An arginine stands out at this site, a charged side chain in a helix otherwise rich in phenylalanine and leucine. It belongs to a DUF7330 domain-containing protein from the fungus Calocera, and the binder is a nanobody.

Target sequence: MPISVSAESHNGSVTVLLPPKFTGPLKIEHKNGSVTLYPSLKARTRTLDESSTVRRCWVGEWPGDVEWEGDECFAGSHNGSVRIGFWEGEPVEQQSVGFFKRLFG

Starting nanobody: QVQLVESGGGLVQPGGSLRLSCAASGSVSRINLMGWYRQAPGEQRESVASMFSSGAADYADSVKGRFTISRDNAKNTVALQMNSLKPEDTAVYYCHAAILDRGTLIQYWGQGTQVTVSS

Numbering is sequential along each chain, with no antibody scheme. At the start, the nanobody's CDR3 runs beside the target strand around T15 and L17, while CDR1 and CDR2 meet the helix carrying that arginine, target R102. Every structure and outcome here comes from computation, and none from an assay. Each round makes substitutions in the incumbent, the best nanobody so far, and is judged against it.

## Round 1

Suppose someone swaps in F52H + L100A. Is that a predicted upgrade for binding?

Result: Yes, an upgrade, and both substitutions carry forward. In CDR2, F52 rests against target R102 and L103. H52 instead hydrogen-bonds to the L103 backbone and touches F104 and G105. In CDR3, A100 keeps leucine's contact with target F104 and adds L103, while binder S50 gains a hydrogen bond to target R102. Histidine plausibly suits a helix end, where backbone carbonyls lack partners, but the substitutions share the credit.

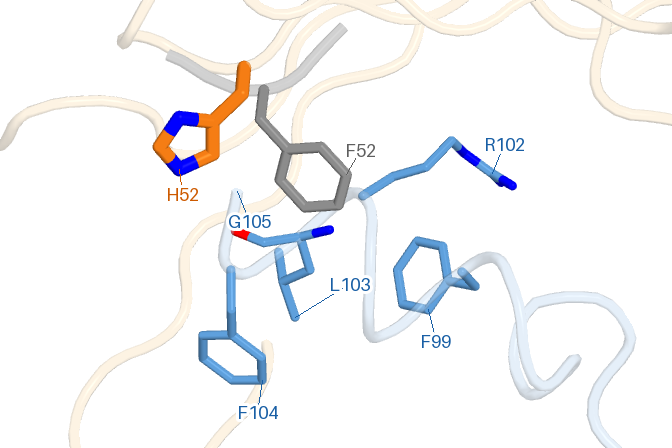
F52H near target R102, L103, F104 and G105, with the old side chain gray, the new one orange and target residues blue. These views use one predicted model apiece and draw its polar contacts as dashes; the description keeps to bonds found in a majority of the models.

## Round 2

What is the predicted effect of L33F + L105S + Y108W on binding?

Result: Strongly negative. The variant cannot be placed reliably, so its contacts are unknown. Binder L105 sits among target L17, F99 and L103, and a small polar serine would probably fill that hydrophobic space poorly. The larger side chains at 33 and 108 may also contribute.

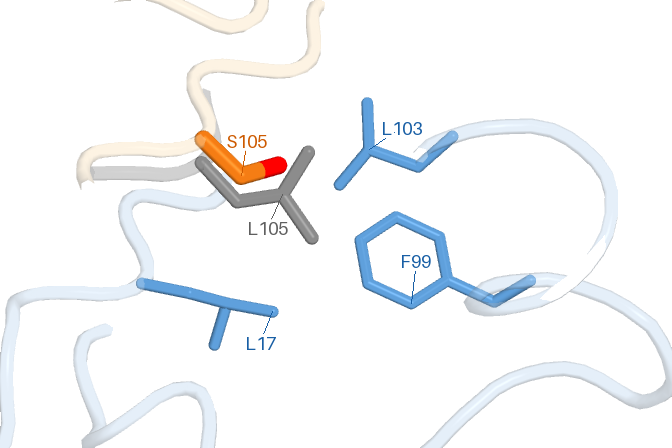
L105S beside target L17, F99 and L103.

## Round 3

Suppose S50M + I106T are present. Is the nanobody expected to become a poorer binder?

Result: Yes, a much poorer one, with no dependable binding geometry. Methionine cannot reproduce the hydrogen bond from S50 to target R102, and threonine brings a hydroxyl to where I106 covers nonpolar target V5 and A7. Either could be costly.

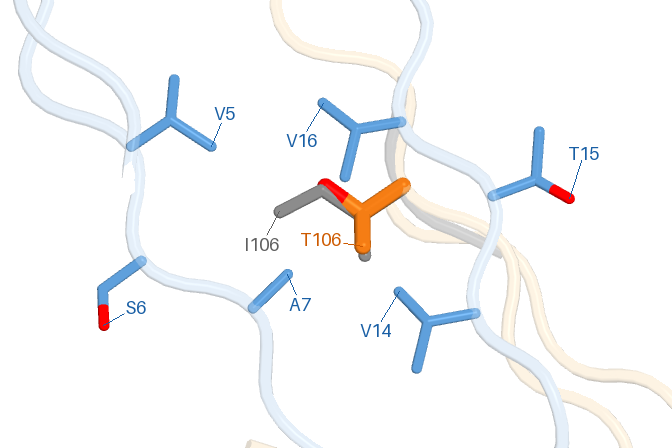
I106T near target V5 and A7, with the variant overlaid on the earlier pose.

## Round 4

Would G103N + L105I be an upgrade for predicted binding?

Result: Yes, and the pair joins the incumbent. N103 keeps glycine's backbone hydrogen bond to target W87 and adds contact with P19. I105 preserves the backbone pairing with target L17 and the contacts with F99 and L103, and also reaches F100. Isoleucine's branched shape favors strands and may suit this spot between strand and helix, though it is not tested alone.

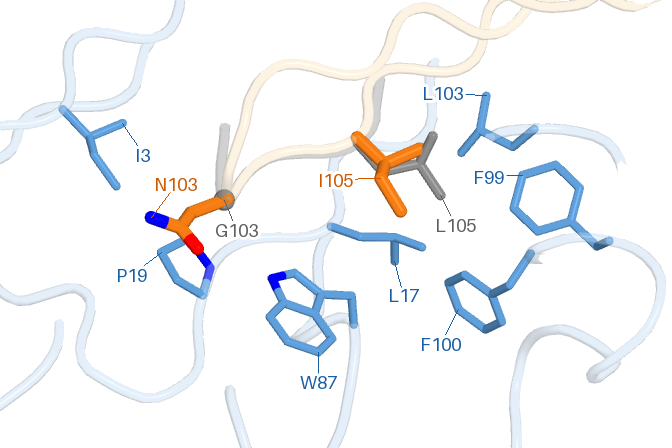
L105I and G103N among target L17, P19, W87, F99, F100 and L103.

## Round 5

How does L33W + A100S + T104L affect modelled binding?

Result: Very negatively. W33 meets the same helix residues as leucine, and L104 still touches target V5. But S100 loses target F104 and only grazes L103, and the hydrogen bonds from binder S50 and H52 disappear. A bulkier neighbor and a more polar one may together unsettle the helix.

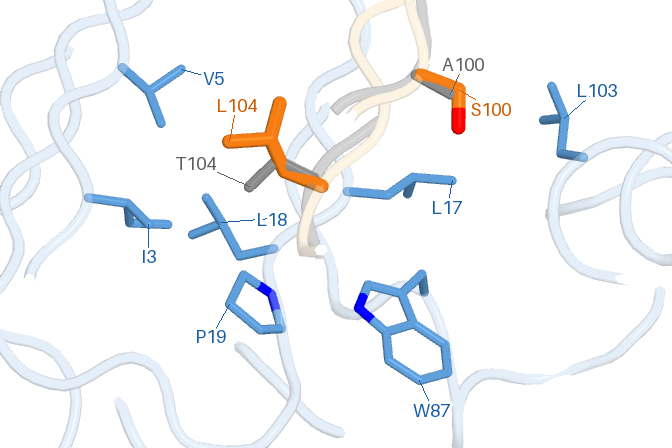
T104L and A100S with target V5, L17 and L103.

## Round 6

With L33H + I106L, would the nanobody be a poorer binder in the prediction?

Result: Yes, a poorer one. H33 keeps target L103 and gains F100 but gives up F99 and R102. L106 trades target V5 for V16. Binder S50 and H52 again lose their hydrogen bonds, suggesting a looser hold on the helix.

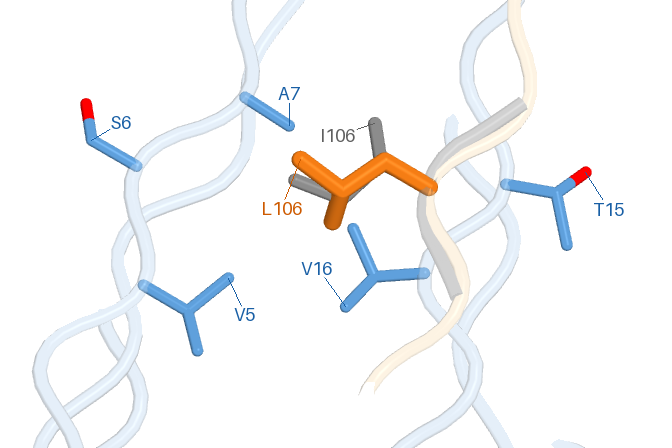
I106L beside target V5, A7 and V16.

## Round 7

Suppose someone swaps in L33F + A100S. Is an upgrade expected?

Result: No, a large downgrade. F33 retains leucine's partners, and binder D58 forms a salt bridge with target R102. However, S100 loses target F104, binder I105 loses F99, and H52 no longer bonds to the L103 backbone. The new charge pair apparently cannot offset these losses.

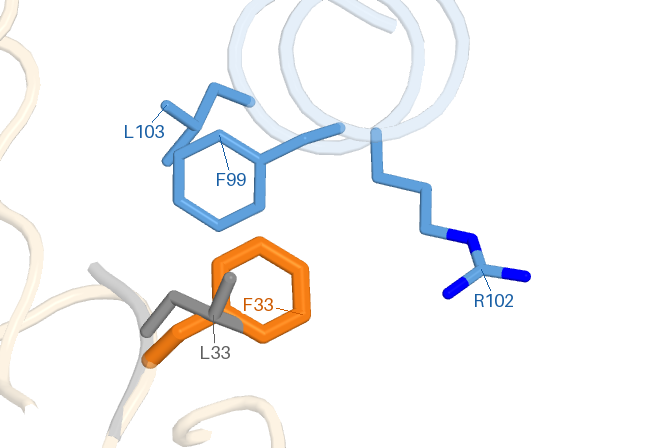
L33F against target F99, R102 and L103.

## Round 8

What does H52F + I106V do to predicted binding?

Result: The effect is strongly negative, and no trustworthy pose emerges. Phenylalanine cannot make histidine's hydrogen bond to target L103, and valine offers less surface to V5 and A7. The starting nanobody has a pose with F52, so that residue alone seems an incomplete explanation.

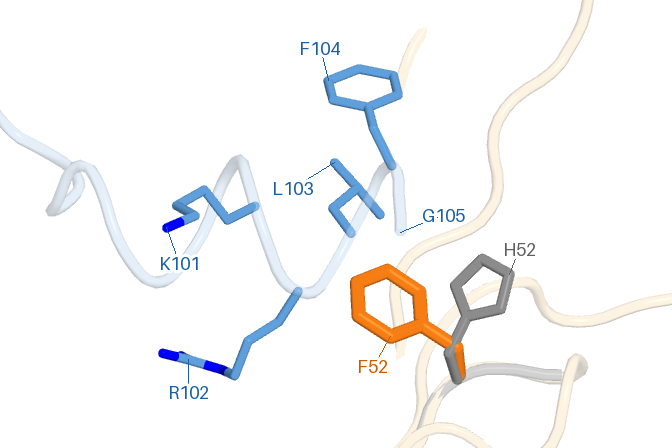
H52F near target L103 and G105, with the variant superimposed on the earlier pose.

## Round 9

Suppose L33V + Y108E are present. Does computed binding become poorer?

Result: Yes, far poorer. V33 reaches only target L103. E108 leaves target A7 and V14 to hydrogen-bond with S9 and the backbone of H10 and N11, while binder V2 and S50 lose hydrogen bonds. The new polar contacts seem a poor exchange for nonpolar coverage.

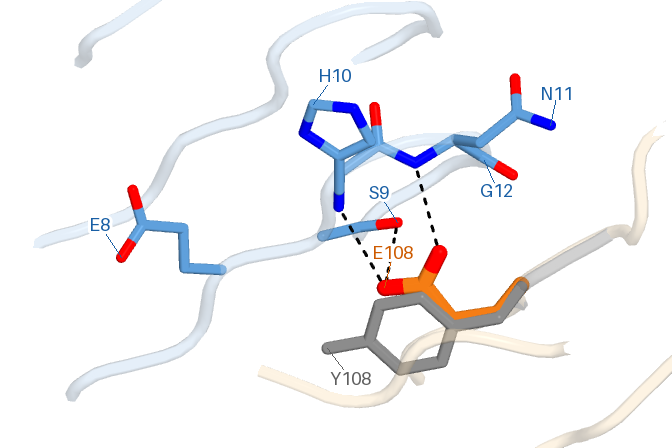
Y108E near target S9, H10 and N11, with the old binder overlaid on the new pose.

## Round 10

Is N103Q + Q107Y a predicted upgrade?

Result: No, a steep downgrade. Q103 keeps asparagine's contacts with target P19 and W87. Y107 retains T15 and F99 and adds Q94, while binder Y108 slips off target A7. These modest changes do not explain so large a drop.

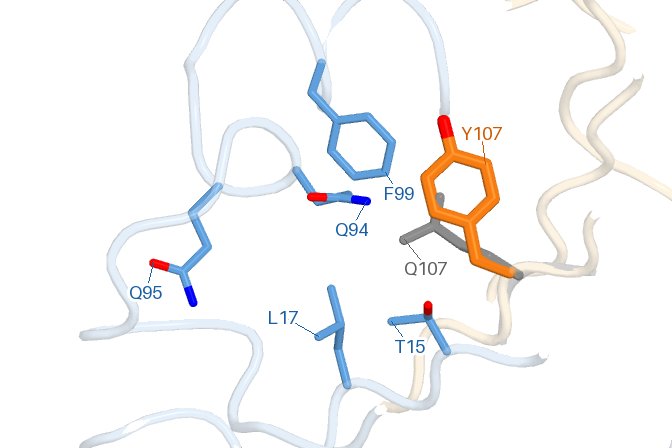
Q107Y beside target T15, Q94 and F99.

## Round 11

What effect is D58N + I105P + Y108E expected to have on binding?

Result: A strongly negative one, with no reliable placement. Proline lacks the amide hydrogen used in strand pairing, so it probably disrupts the backbone link from 105 to target L17. D58N also removes a negative charge beside target R102, and Y108E removes the ring covering A7 and V14.

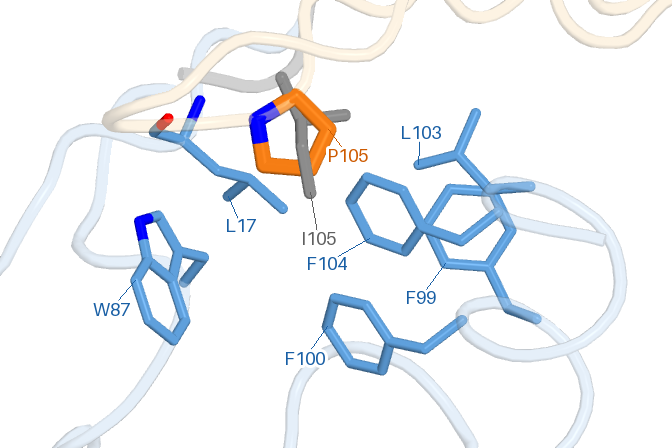
I105P near target L17, F99, F100 and L103, with the variant overlaid on the earlier pose.

## Round 12

Would L33F + N103K make this a poorer binder, as modelled?

Result: Yes, much poorer. K103 keeps the contacts with target P19 and W87. F33 loses target R102, and the S50 and H52 hydrogen bonds vanish. The losses cluster at the helix, which points toward L33F without clearing the lysine.

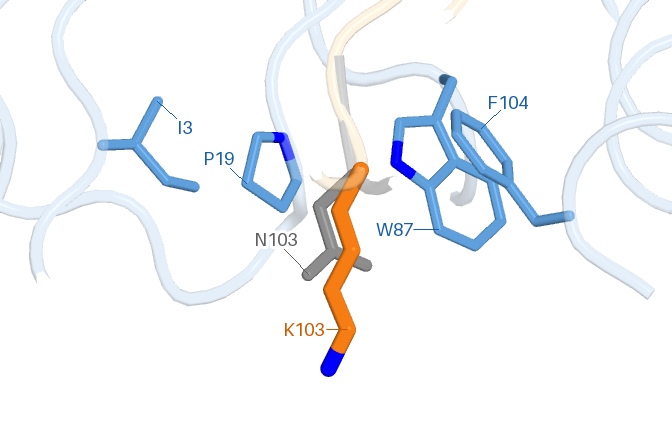
N103K beside target P19 and W87.

## Round 13

Suppose someone swaps in L33S + I106T + Y108V. Is predicted binding upgraded?

Result: No, it is sharply downgraded, and the pose is too uncertain to read. Every side chain shrinks, probably leaving less nonpolar surface for both the target helix and the patch formed by V5, A7 and V14.

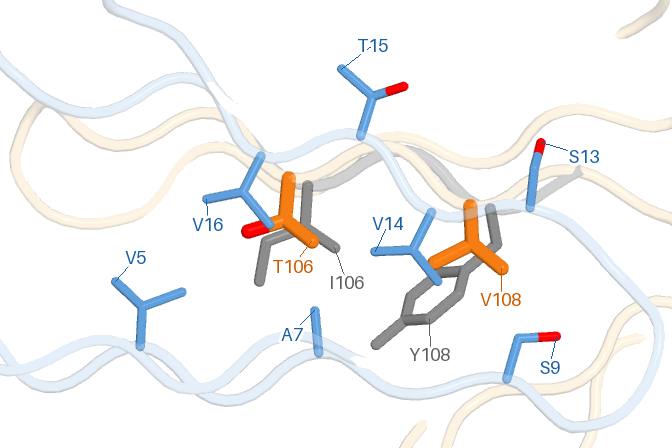
Y108V and I106T near target V5, A7 and V14.

## Round 14

What is the computed effect of D101S + N103G + T104V on binding?

Result: Positive, and all three carry forward. V104 replaces threonine's hydroxyl with a methyl, keeping target V5 and adding I3, a sensible match to nonpolar neighbors. G103 gives up target P19 but retains the backbone bond to W87, so asparagine is evidently dispensable here. Neither residue at 101 touches the target consistently. Valine offers the clearest explanation, but is not isolated.

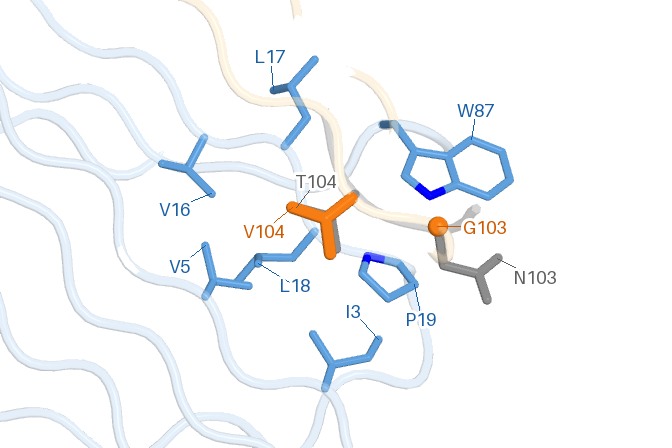
T104V and N103G near target I3, V5, P19 and W87.

## Round 15

Suppose H52Y + G103N + Y108F are present. Is the nanobody predicted to bind more poorly?

Result: Yes, far more poorly. Y52 lies against target R102 and L103 without histidine's backbone bond, and F108 trades target A7 for S9. N103 gains contacts and D58 forms a salt bridge, yet binder S47 and S50 lose their bonds to target R102. Asparagine is compatible with the gain in round 4, so the other substitutions are likelier causes.

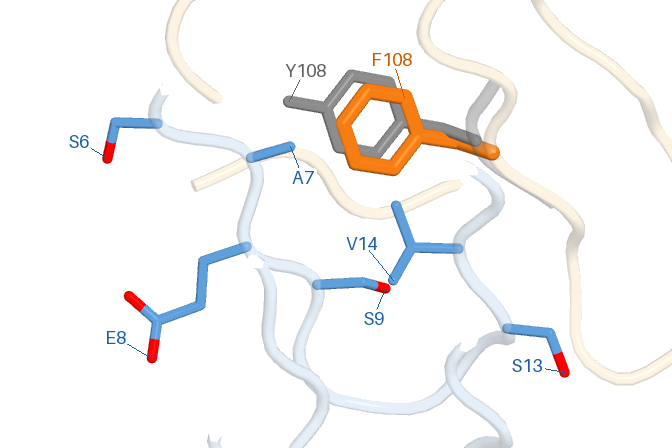
Y108F beside target A7, S9 and V14.

## Round 16

Would L33I + G103F + Y108T count as an upgrade in modelled binding?

Result: No, a major downgrade, and the pose shifts. I33 keeps its helix partners. F103 meets target I3, V5 and P19 and pairs with the L17 backbone, losing the W87 bond. T108 only brushes N11 and G12, and binder V2 loses its bonds to target E8 and S9. The new ring may pull CDR3 out of register.

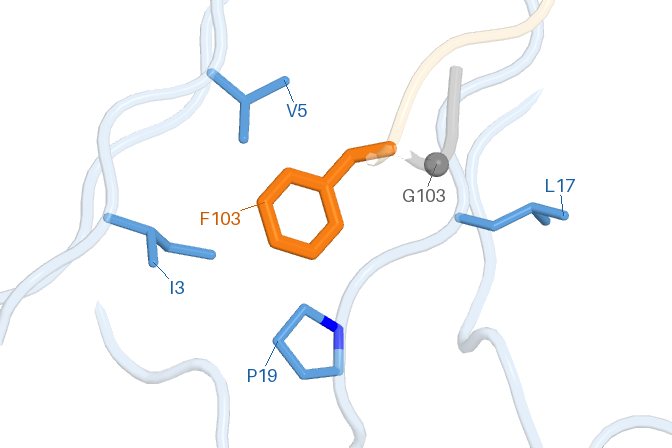
G103F near target I3, V5, L17 and P19, with the old binder superimposed on the new pose.

## Round 17

What is the predicted effect of H52W + I105V?

Result: Negative. W52 touches target R102 and L103 but lacks the backbone bond, and binder S47 and S50 again release the arginine. V105 still pairs with target L17 and gains F104, but loses W87 and F99, suggesting that it fills this space less well.

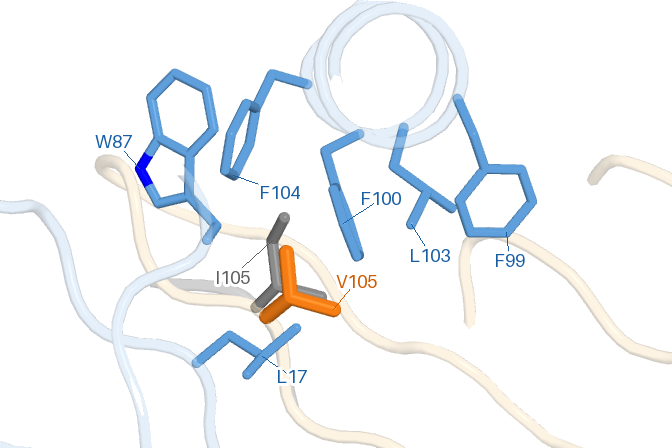
I105V among target L17, W87, F99, F100, L103 and F104.

## Round 18

With D58S + R102K + Y108G, is poorer binding expected?

Result: Yes, much poorer. S58 loses touch with target R102. The binder's own R102 hydrogen-bonds to the backbone of target P2, whereas K102 merely skims I3. G108 has no side chain to cover target A7 and V14. Each loss may contribute.

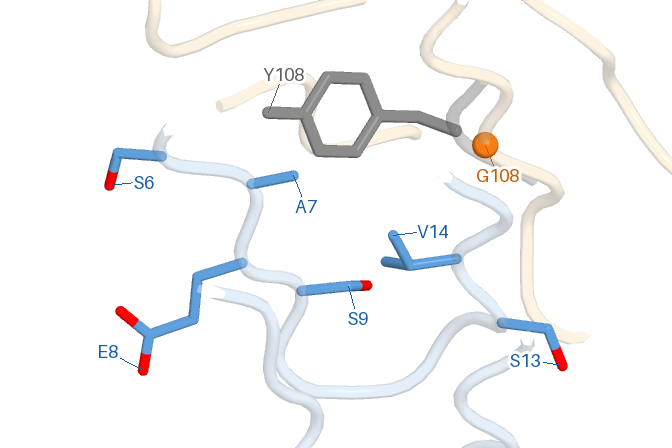
Y108G near target A7, S13 and V14.

## What the target wants

The best design is the round 14 incumbent, which differs from the start by F52H + L100A + D101S + T104V + L105I. It is predicted to bind far better, with a confidently modelled interface.

Final nanobody: QVQLVESGGGLVQPGGSLRLSCAASGSVSRINLMGWYRQAPGEQRESVASMHSSGAADYADSVKGRFTISRDNAKNTVALQMNSLKPEDTAVYYCHAAIASRGVIIQYWGQGTQVTVSS

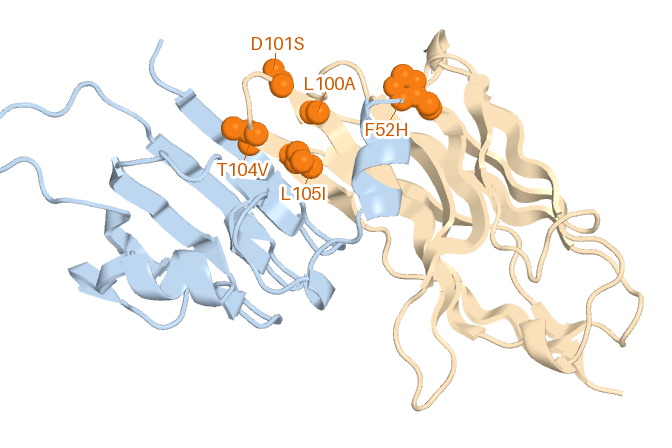
The final complex, with the target pale blue, the binder pale orange and side chains that differ from the start as orange spheres.

Because substitutions always come in groups, each positional preference is an inference. Along the target's strands, the predictions favor backbone pairing from binder 105, 107 and 109 to target L17, T15 and S13, and from binder V2 to E8. They favor branched nonpolar side chains in CDR3: V104 against target I3 and V5, I106 against V5 and A7, and I105 between L17 and the helix. Binder Y108 covers target A7 and V14, and either glycine or asparagine at 103 supports the backbone bond to W87.

At the helix, they favor binder L33 and a small A100 against the hydrophobic face, H52 bonding to the L103 backbone, and the hydroxyls of Y37, S47 and S50 around target R102, with D58 nearby.

The predictions discourage serine or proline at binder 105, serine at 100, long or bulky residues at 103, and phenylalanine, tyrosine or tryptophan in place of H52. Every variant that replaces L33, I106 or Y108 also fares worse, so those are best kept.